# Tuning an antibody against a phage tail assembly protein

The target is a phage tail assembly protein from an unclassified Crossiella, or possibly one domain of it. The site is a mostly helical surface that runs into a loop near the C-terminus.

Target sequence: MTSFTLADLHAEMERQFGDFTYTTEAGPVRLRAVLRLPEADRSKVEQLLSSLDGSTTRTTNDTMAVMRHVLCLCADQPDRLFTELDAQPEAAALVLVLFQRWAEHTQPGEASRSAS

The binder is an antibody Fv with a heavy chain (HC) and a light chain (LC), each numbered sequentially as shown.

Starting design: VH: EVQLQQSGPELVQPGASVKISCKTSGYTSKLYNYHWVKQSHGKSLEWIGGIMLLLRYASYKQSFKDKATLTVDKSSSTAYMELNSLTSEDSAVYYCATLRLLYWGQGTLVTVSA VL: DILLTQSPAILSVSPGERVSFSCRASQSVGNELHWFQQRINGSPRLLIEYASRLVSGIPSRFSGSGSGTDFTLTINSVESEDIADYYCQQSYLLPKTFGSGTKLEIK

Structure prediction before any mutation:
Amino acid sequence: MTSFTLADLHAEMERQFGDFTYTTEAGPVRLRAVLRLPEADRSKVEQLLSSLDGSTTRTTNDTMAVMRHVLCLCADQPDRLFTELDAQPEAAALVLVLFQRWAEHTQPGEASRSAS
Amino acid sequence: EVQLQQSGPELVQPGASVKISCKTSGYTSKLYNYHWVKQSHGKSLEWIGGIMLLLRYASYKQSFKDKATLTVDKSSSTAYMELNSLTSEDSAVYYCATLRLLYWGQGTLVTVSA
Amino acid sequence: DILLTQSPAILSVSPGERVSFSCRASQSVGNELHWFQQRINGSPRLLIEYASRLVSGIPSRFSGSGSGTDFTLTINSVESEDIADYYCQQSYLLPKTFGSGTKLEIK
């Protein structure tokens, strides 16, 4: 005899789709899993990730621009995030590290597309 | 569901190299990291390194940086680890795993004969 | 590297008993502590993610708790199929590290 409420549904969502929190001097920034994004943002993230697919010929600047855009769409406080990161001379490397950490920690099980 | 199938056992001589494959079946994500883990006989697990399918960027534990090379082939959904300059200390079971170590291969026994 | 210390090395319990496994980290790992089961001749199997998140398909008799440096895996009522080695693993800092393991025996 199980009855699910909206609160129960939220709890199940939290178990399946972890977010990644990065703490700045100005406070936390939550980097959301792709499925937790509004539809338009989710579609844009999928499009951006597809643009990186399979190619080793892309320039570092092109790849960096895509990673930054994805993080911007996933962050609940993108201005806070980039104010801190862009203050660092190593901003590009920090963006790469943060992107990789976000990707690993927020994987919802959904691939690039598909009915599966 | 995701399944990882590793290549079979290897019996090799000291100084040789071996390349272990890890093929993914089921659906995958561009964002998956493939991780490699060593388990020597009777010992705990040791993380070797990981590689993201999308970016093909590899990270290594320092002690494996000159021992292991991680690569991926996105078109076949296969990750590879090459171990070079093998010694008896490299004899172990080697696992691949993905998605925050949720899905594991069956392991590949590497035996380096004296 | 973050050292994970598991105690005890061996737990010996009767079927139906409650058992707890301890893992202590050499520095805080927040909630980034995970638990694995490895049966003899088997691959590791993830049980608990992020200290307390039960992985889909894992029996509800398994639970995890703790944060920072002290973590616990609990089996509420041990079954014979739970005979295995149990490892904790942290993902807070690279390299990822595993504990030395606790062997569960059923008397």

In the starting model, HC loops H1 and H2 cover a hydrophobic patch formed by target L49, L52, F99, W102 and A103, with D53 at its rim. Loop H3 meets the helix end around target E104 and Q107, while the LC faces target R101 and H105.

All structures and effects here come from computational prediction and scoring of the interface, and none is confirmed by experiment. Each mutant is built on and compared with the current lead, initially the starting design.

## The helix end and the hydrophobic patch

HC R100H with LC Y50F scores far below the starting design. HC R100 hydrogen-bonds to the backbone of target E104 and Q107, and LC Y50 to target H105. Histidine lacks arginine's reach and phenylalanine lacks the hydroxyl, so either loss could matter. The mutant cannot be placed reliably on the target, and both changes are dropped.

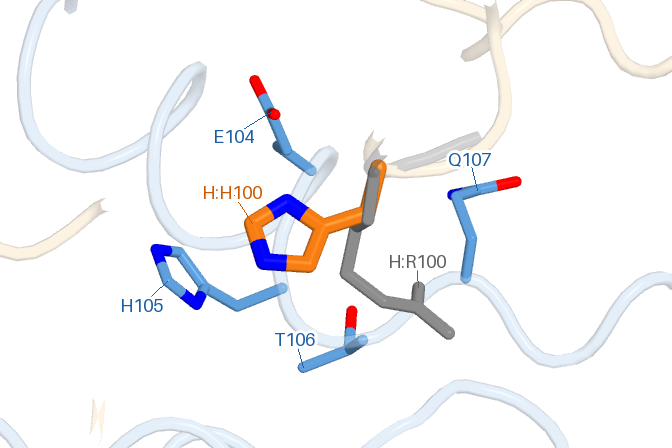
HC R100H is overlaid on the earlier pose, with the old side chain gray, the new one orange and target E104, H105, T106 and Q107 blue. The close-ups each come from a single predicted structure, whose polar contacts are dashed; the text goes by what most predictions agree on, which may be fewer bonds.

With HC M52F, predicted affinity falls sharply. The flexible methionine in H2 rests against target Q100. A rigid ring may be hard to accommodate in this background, but the mutant's placement is too uncertain to show why. Methionine stays.

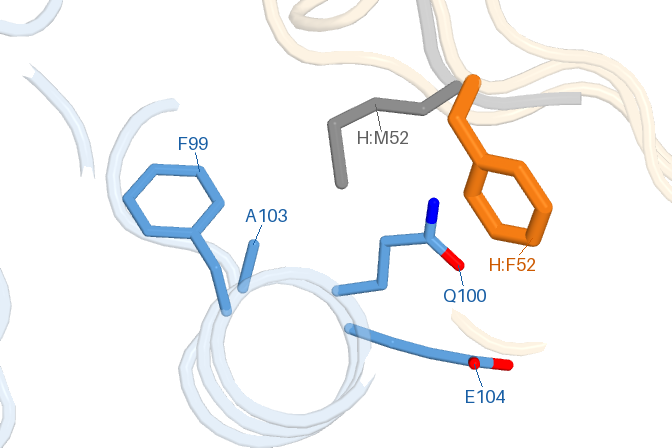
HC M52F is shown with target F99, Q100, A103 and E104.

## The edges of the site

LC R53Y leaves predicted binding about the same. The arginine in loop L2 only grazes target R15, whereas tyrosine leans on target R113. Elsewhere, the salt bridge from LC K96 to target E104 disappears. Gain and loss may cancel, and the change is not kept.

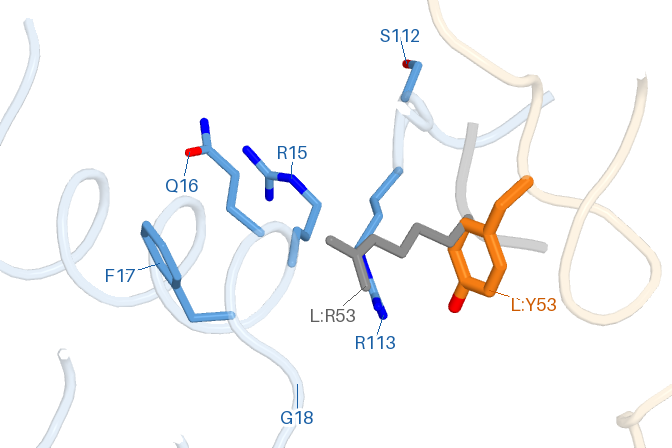
LC R53Y appears near target R15, Q16, S112 and R113.

HC K30L/Y32F scores about level with the current lead and is set aside. In H1, K30 forms a salt bridge with target D53 and a hydrogen bond with target S50, while leucine finds no lasting contact. Either ring at HC 32 merely brushes target Q107. HC N33 also loses its hydrogen bond to target E104. These polar contacts seem dispensable, perhaps because water competes well for them.

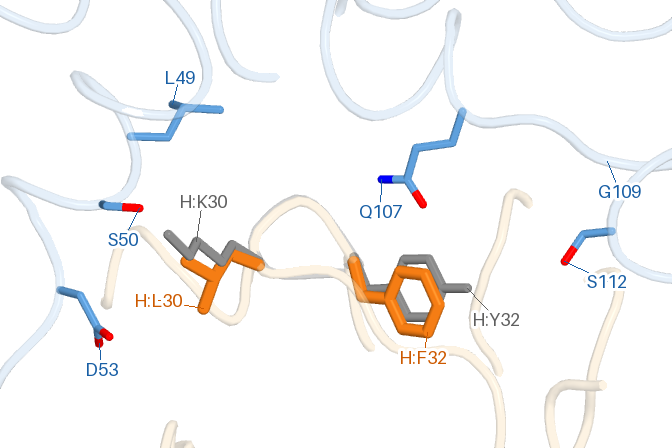
HC K30L/Y32F is drawn with target L49, S50, D53 and Q107.

## The heavy-chain loops over the helices

HC N33F/S59A is predicted to improve binding and becomes the current lead. At HC 33, a hydrogen bond to target E104 gives way to a ring lying against both Q100 and E104. Glutamine and glutamate have nonpolar stems beneath their polar tips, which can suit an aromatic neighbor. Neither residue at HC 59 holds a target contact, so F33 is the likelier contributor, although the changes are not tested apart.

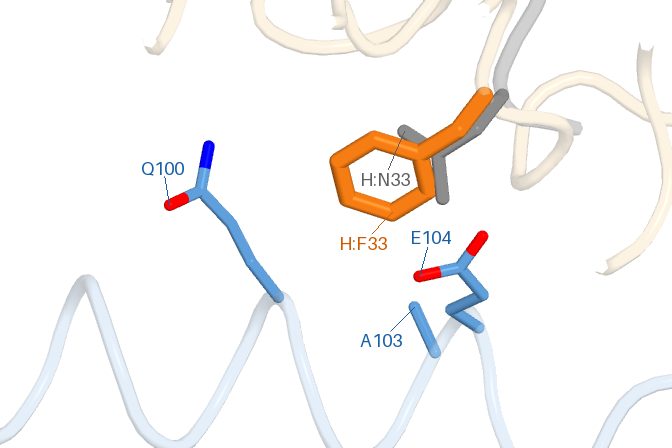
HC N33F is shown beside target Q100, A103 and E104.

HC K30I with LC V55I is computed to be roughly neutral, and neither is retained. HC I30 gives up the salt bridge to target D53 and only skims L49 and D53. LC 55 has no stable contact before or after. Again, the lysine's charge appears unnecessary.

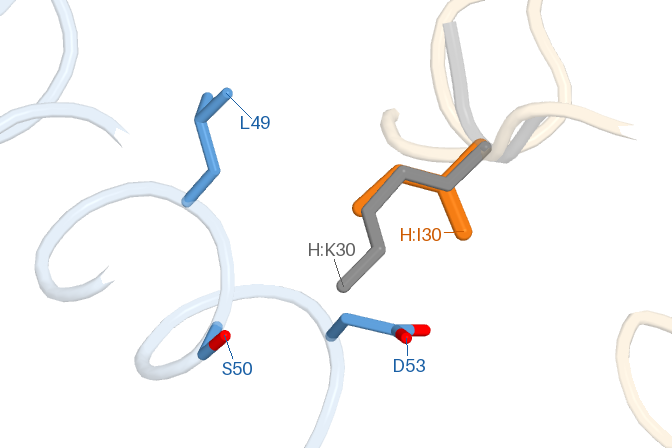
HC K30I is drawn with target L49, S50 and D53.

Predicted binding is much weaker for HC L55A/L99K, which is discarded. In the current lead, HC L55 touches target F99, and HC L99 lies along target Q107 and G109. Alanine removes hydrophobic surface, and lysine adds a charge that may be costly to bury. Without a trustworthy model of the complex, the cause remains open.

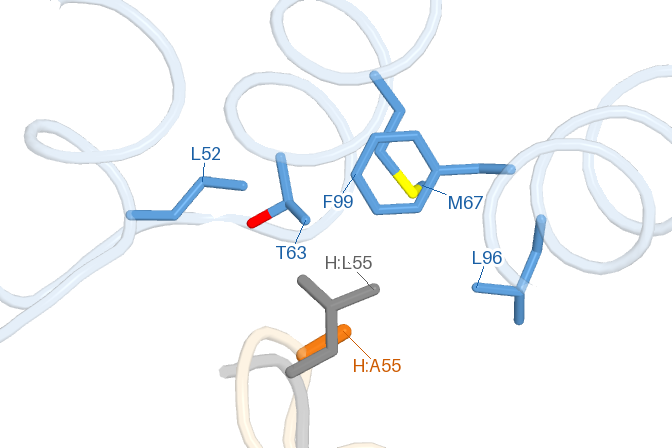
HC L55A is overlaid on the earlier pose among target L52, T63, M67, L96 and F99.

HC M52F, now on the N33F/S59A background, scores below the current lead and is not kept. Methionine here contacts target F99, while the ring reaches F99, Q100 and A103. HC L55 loses its contact with target F99, and HC R100 gains packing and a backbone hydrogen bond at target H105. The ring may compete with L55, but the contacts do not clearly explain the decline.

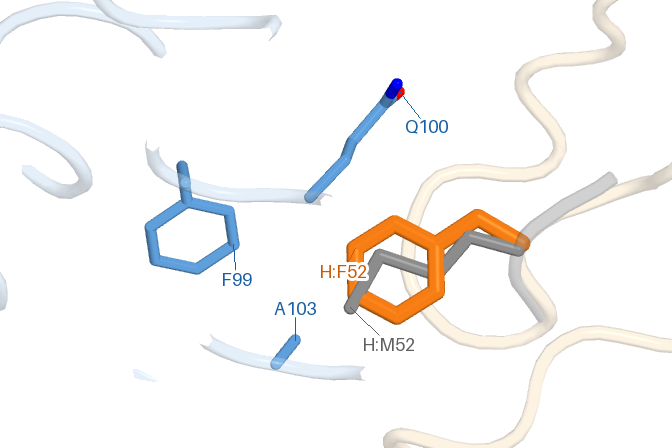
HC M52F appears with target F99, Q100 and A103.

## Charged contacts and their neighbors

LC E32D is computed to be unfavorable, so glutamate stays. Both acids in loop L1 form a salt bridge with target R101, and the mutant adds a hydrogen bond from HC R100 to the backbone of target H105. The contacts alone do not explain the result. Aspartate is one methylene shorter and may make the bridge with poorer geometry.

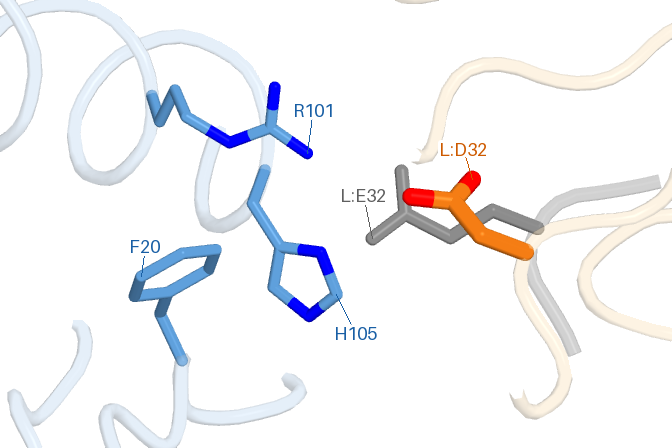
LC E32D is shown with target F20, R101 and H105.

For HC K30H/L31M, predicted affinity falls. Histidine still touches target D53 but forms no salt bridge. Methionine preserves leucine's contacts with target L49, W102 and A103 but loses Q107. Since earlier mutants tolerate losing the lysine, a poorer fit at HC 31 is plausible, though histidine may carry its own cost. The pair is dropped.

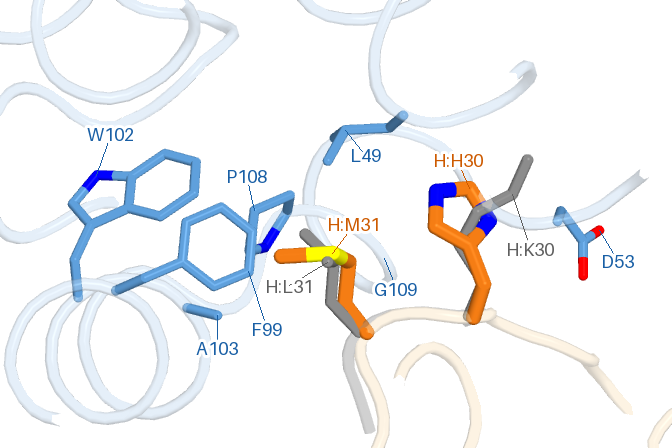
HC K30H/L31M is drawn with target L49, D53, F99, W102 and A103.

HC Y27D with LC R53E is predicted to impair binding severely and is rejected. HC Y27 has no persistent target contact, while LC R53 hydrogen-bonds to the backbone of target R15 in the current lead. Glutamate cannot replace arginine as a donor, and removing the tyrosine might disturb the shape of H1. Both ideas are tentative because no dependable pose emerges.

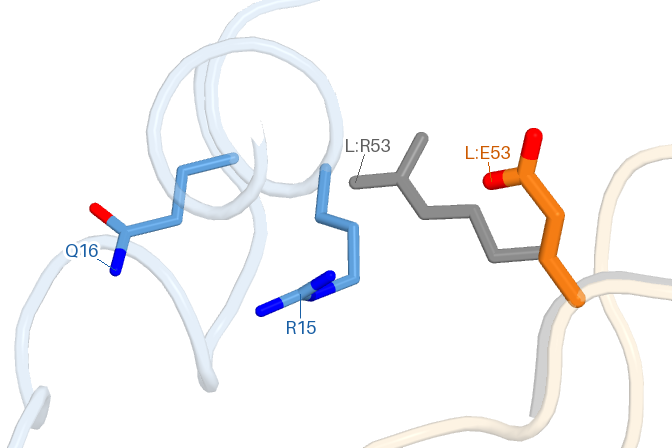
LC R53E is overlaid on the earlier pose near target R15 and Q16.

## The target's C-terminal loop

HC Y103G with LC S56V makes little difference to predicted affinity. Glycine removes the tyrosine's hydrogen bond to target R113, while valine meets target A111 where serine had no steady partner. These peripheral contacts may offset each other or simply count for little. The current lead stands.

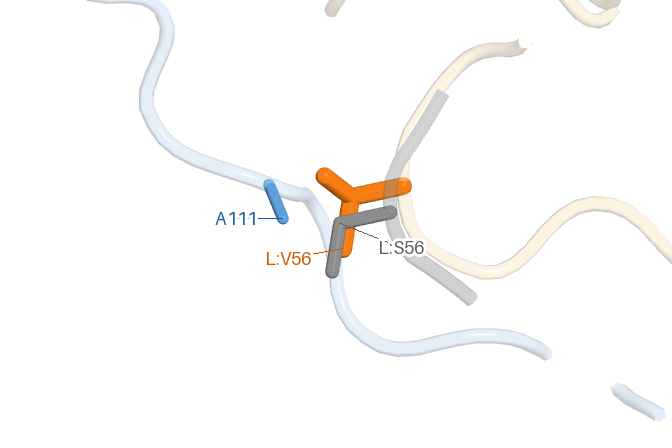
LC S56V is shown beside target A111.

HC R100K/L102I gives weaker predicted binding and is not carried forward. Lysine remains against target E104 but loses arginine's hydrogen bonds to the E104 and Q107 backbone. Both residues at HC 102 contact target G109. Nearby, HC L31 trades packing for a backbone hydrogen bond at target Q107, and HC L54 gains contact with target L49. The likely lesson is that charge alone cannot replace arginine's broad array of donors, though L102I may contribute.

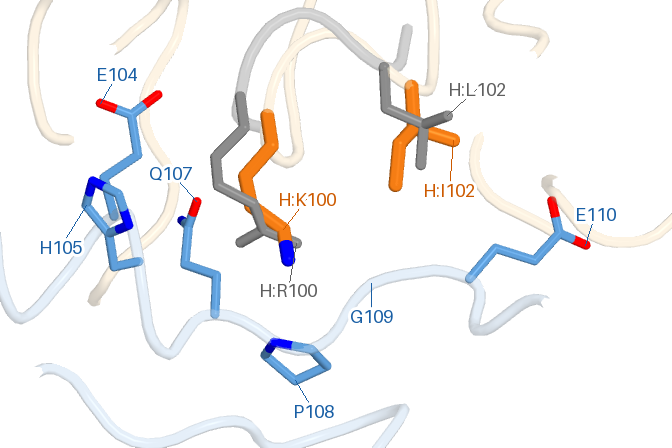
HC R100K/L102I appears with target E104, H105, Q107, G109 and E110.

## Across the heavy-chain footprint

With HC K30I/Y32D, predicted affinity rises, and this mutant becomes the current lead. Isoleucine sits against target D53 without the lysine's salt bridge. Aspartate lightly touches target Q107, where tyrosine had no stable contact. The earlier mutant containing K30I was neutral, which points toward Y32D or the combination, but such faint contacts do not account for the gain.

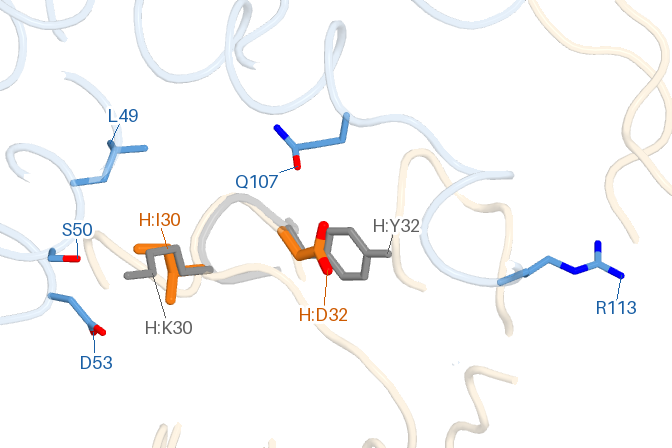
HC K30I/Y32D is drawn with target L49, D53, Q107 and R113.

HC M52F, with K30I/Y32D also in place, scores above the current lead and is adopted. As in its previous test, the ring extends methionine's contact with target F99 to Q100 and A103, and HC L55 loses target F99. The same ring contacts thus accompany opposite outcomes. Perhaps the altered H1 loop lets the ring settle more comfortably. A change's value can depend on the sequence around it.

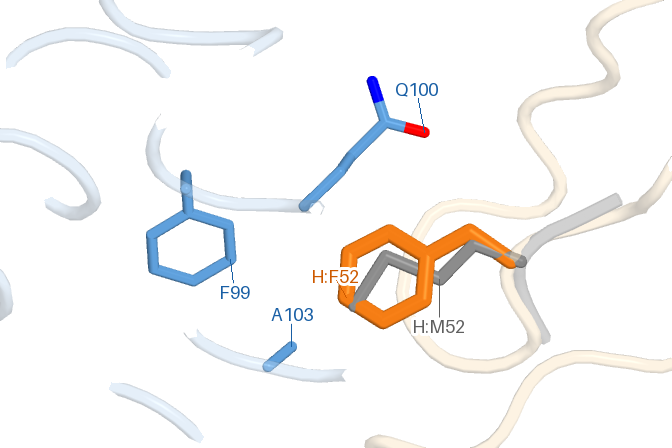
HC M52F is shown against target F99, Q100 and A103.

HC Y57L/L99R gives stronger predicted binding, and both changes are kept. In H2, leucine retains tyrosine's contact with target L96 but releases Q100. In H3, arginine keeps contact with target Q107 and adds P108. HC R100 now also rests on target H105 and HC L102 on target G109, while LC E32 loses a hydrogen bond to target H105. A closer fit of H3 along the target loop may explain the gain, but neither change is isolated. Positive charge at HC 99 is evidently tolerated here, so charge alone is a doubtful explanation for the L55A/L99K result.

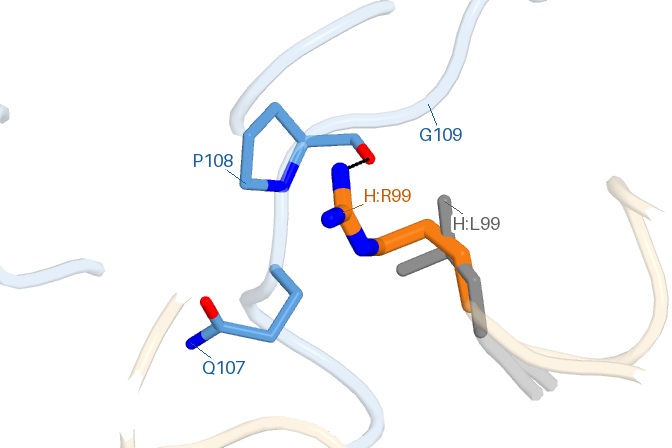
HC L99R appears beside target Q107, P108 and G109.

## The whole interface

The best design carries HC K30I/Y32D/N33F/M52F/Y57L/S59A/L99R and an unchanged LC. It scores far above the starting design, and its interface is predicted with confidence.

Final design: VH: EVQLQQSGPELVQPGASVKISCKTSGYTSILDFYHWVKQSHGKSLEWIGGIFLLLRLAAYKQSFKDKATLTVDKSSSTAYMELNSLTSEDSAVYYCATRRLLYWGQGTLVTVSA VL: DILLTQSPAILSVSPGERVSFSCRASQSVGNELHWFQQRINGSPRLLIEYASRLVSGIPSRFSGSGSGTDFTLTINSVESEDIADYYCQQSYLLPKTFGSGTKLEIK

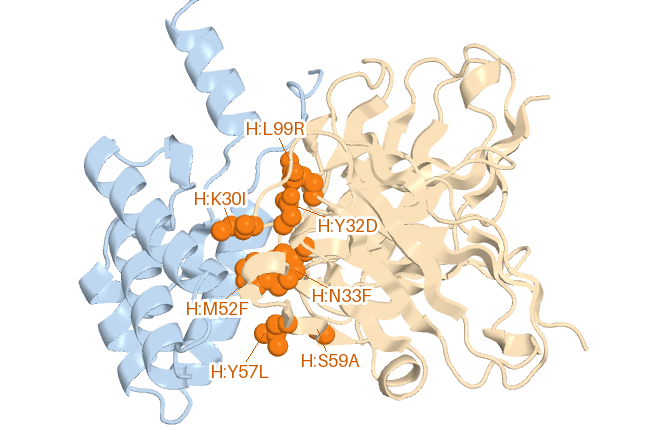
The final complex shows the target in pale blue and the binder in pale orange, with side chains that differ from the start as orange spheres.

The predictions favor hydrophobic coverage of the target's helices. HC L31 lies against target L49, W102 and A103, HC L54 against target L52 and F99, and HC L57 against target L96. An aromatic ring at HC 33 appears to suit target Q100 and E104. Phenylalanine at HC 52 is favored only in the background that includes HC I30, D32 and F33. At the rim, HC 30 needs no positive charge, and HC K74 still pairs with target D53.

Toward the helix end, the predictions favor polar side chains with sufficient reach. HC R100 hydrogen-bonds to the target backbone, with HC R99 and L102 following the adjoining loop. HC H35 and LC K96 engage target E104, LC E32 pairs with target R101, and LC Y50 hydrogen-bonds to target H105.

The predictions argue against shortening LC E32. With less certainty, because the changes come in pairs, they also argue against replacing HC R100 or L31, removing the hydroxyl of LC Y50, combining HC L55A with L99K, and placing acids at HC 27 and LC 53.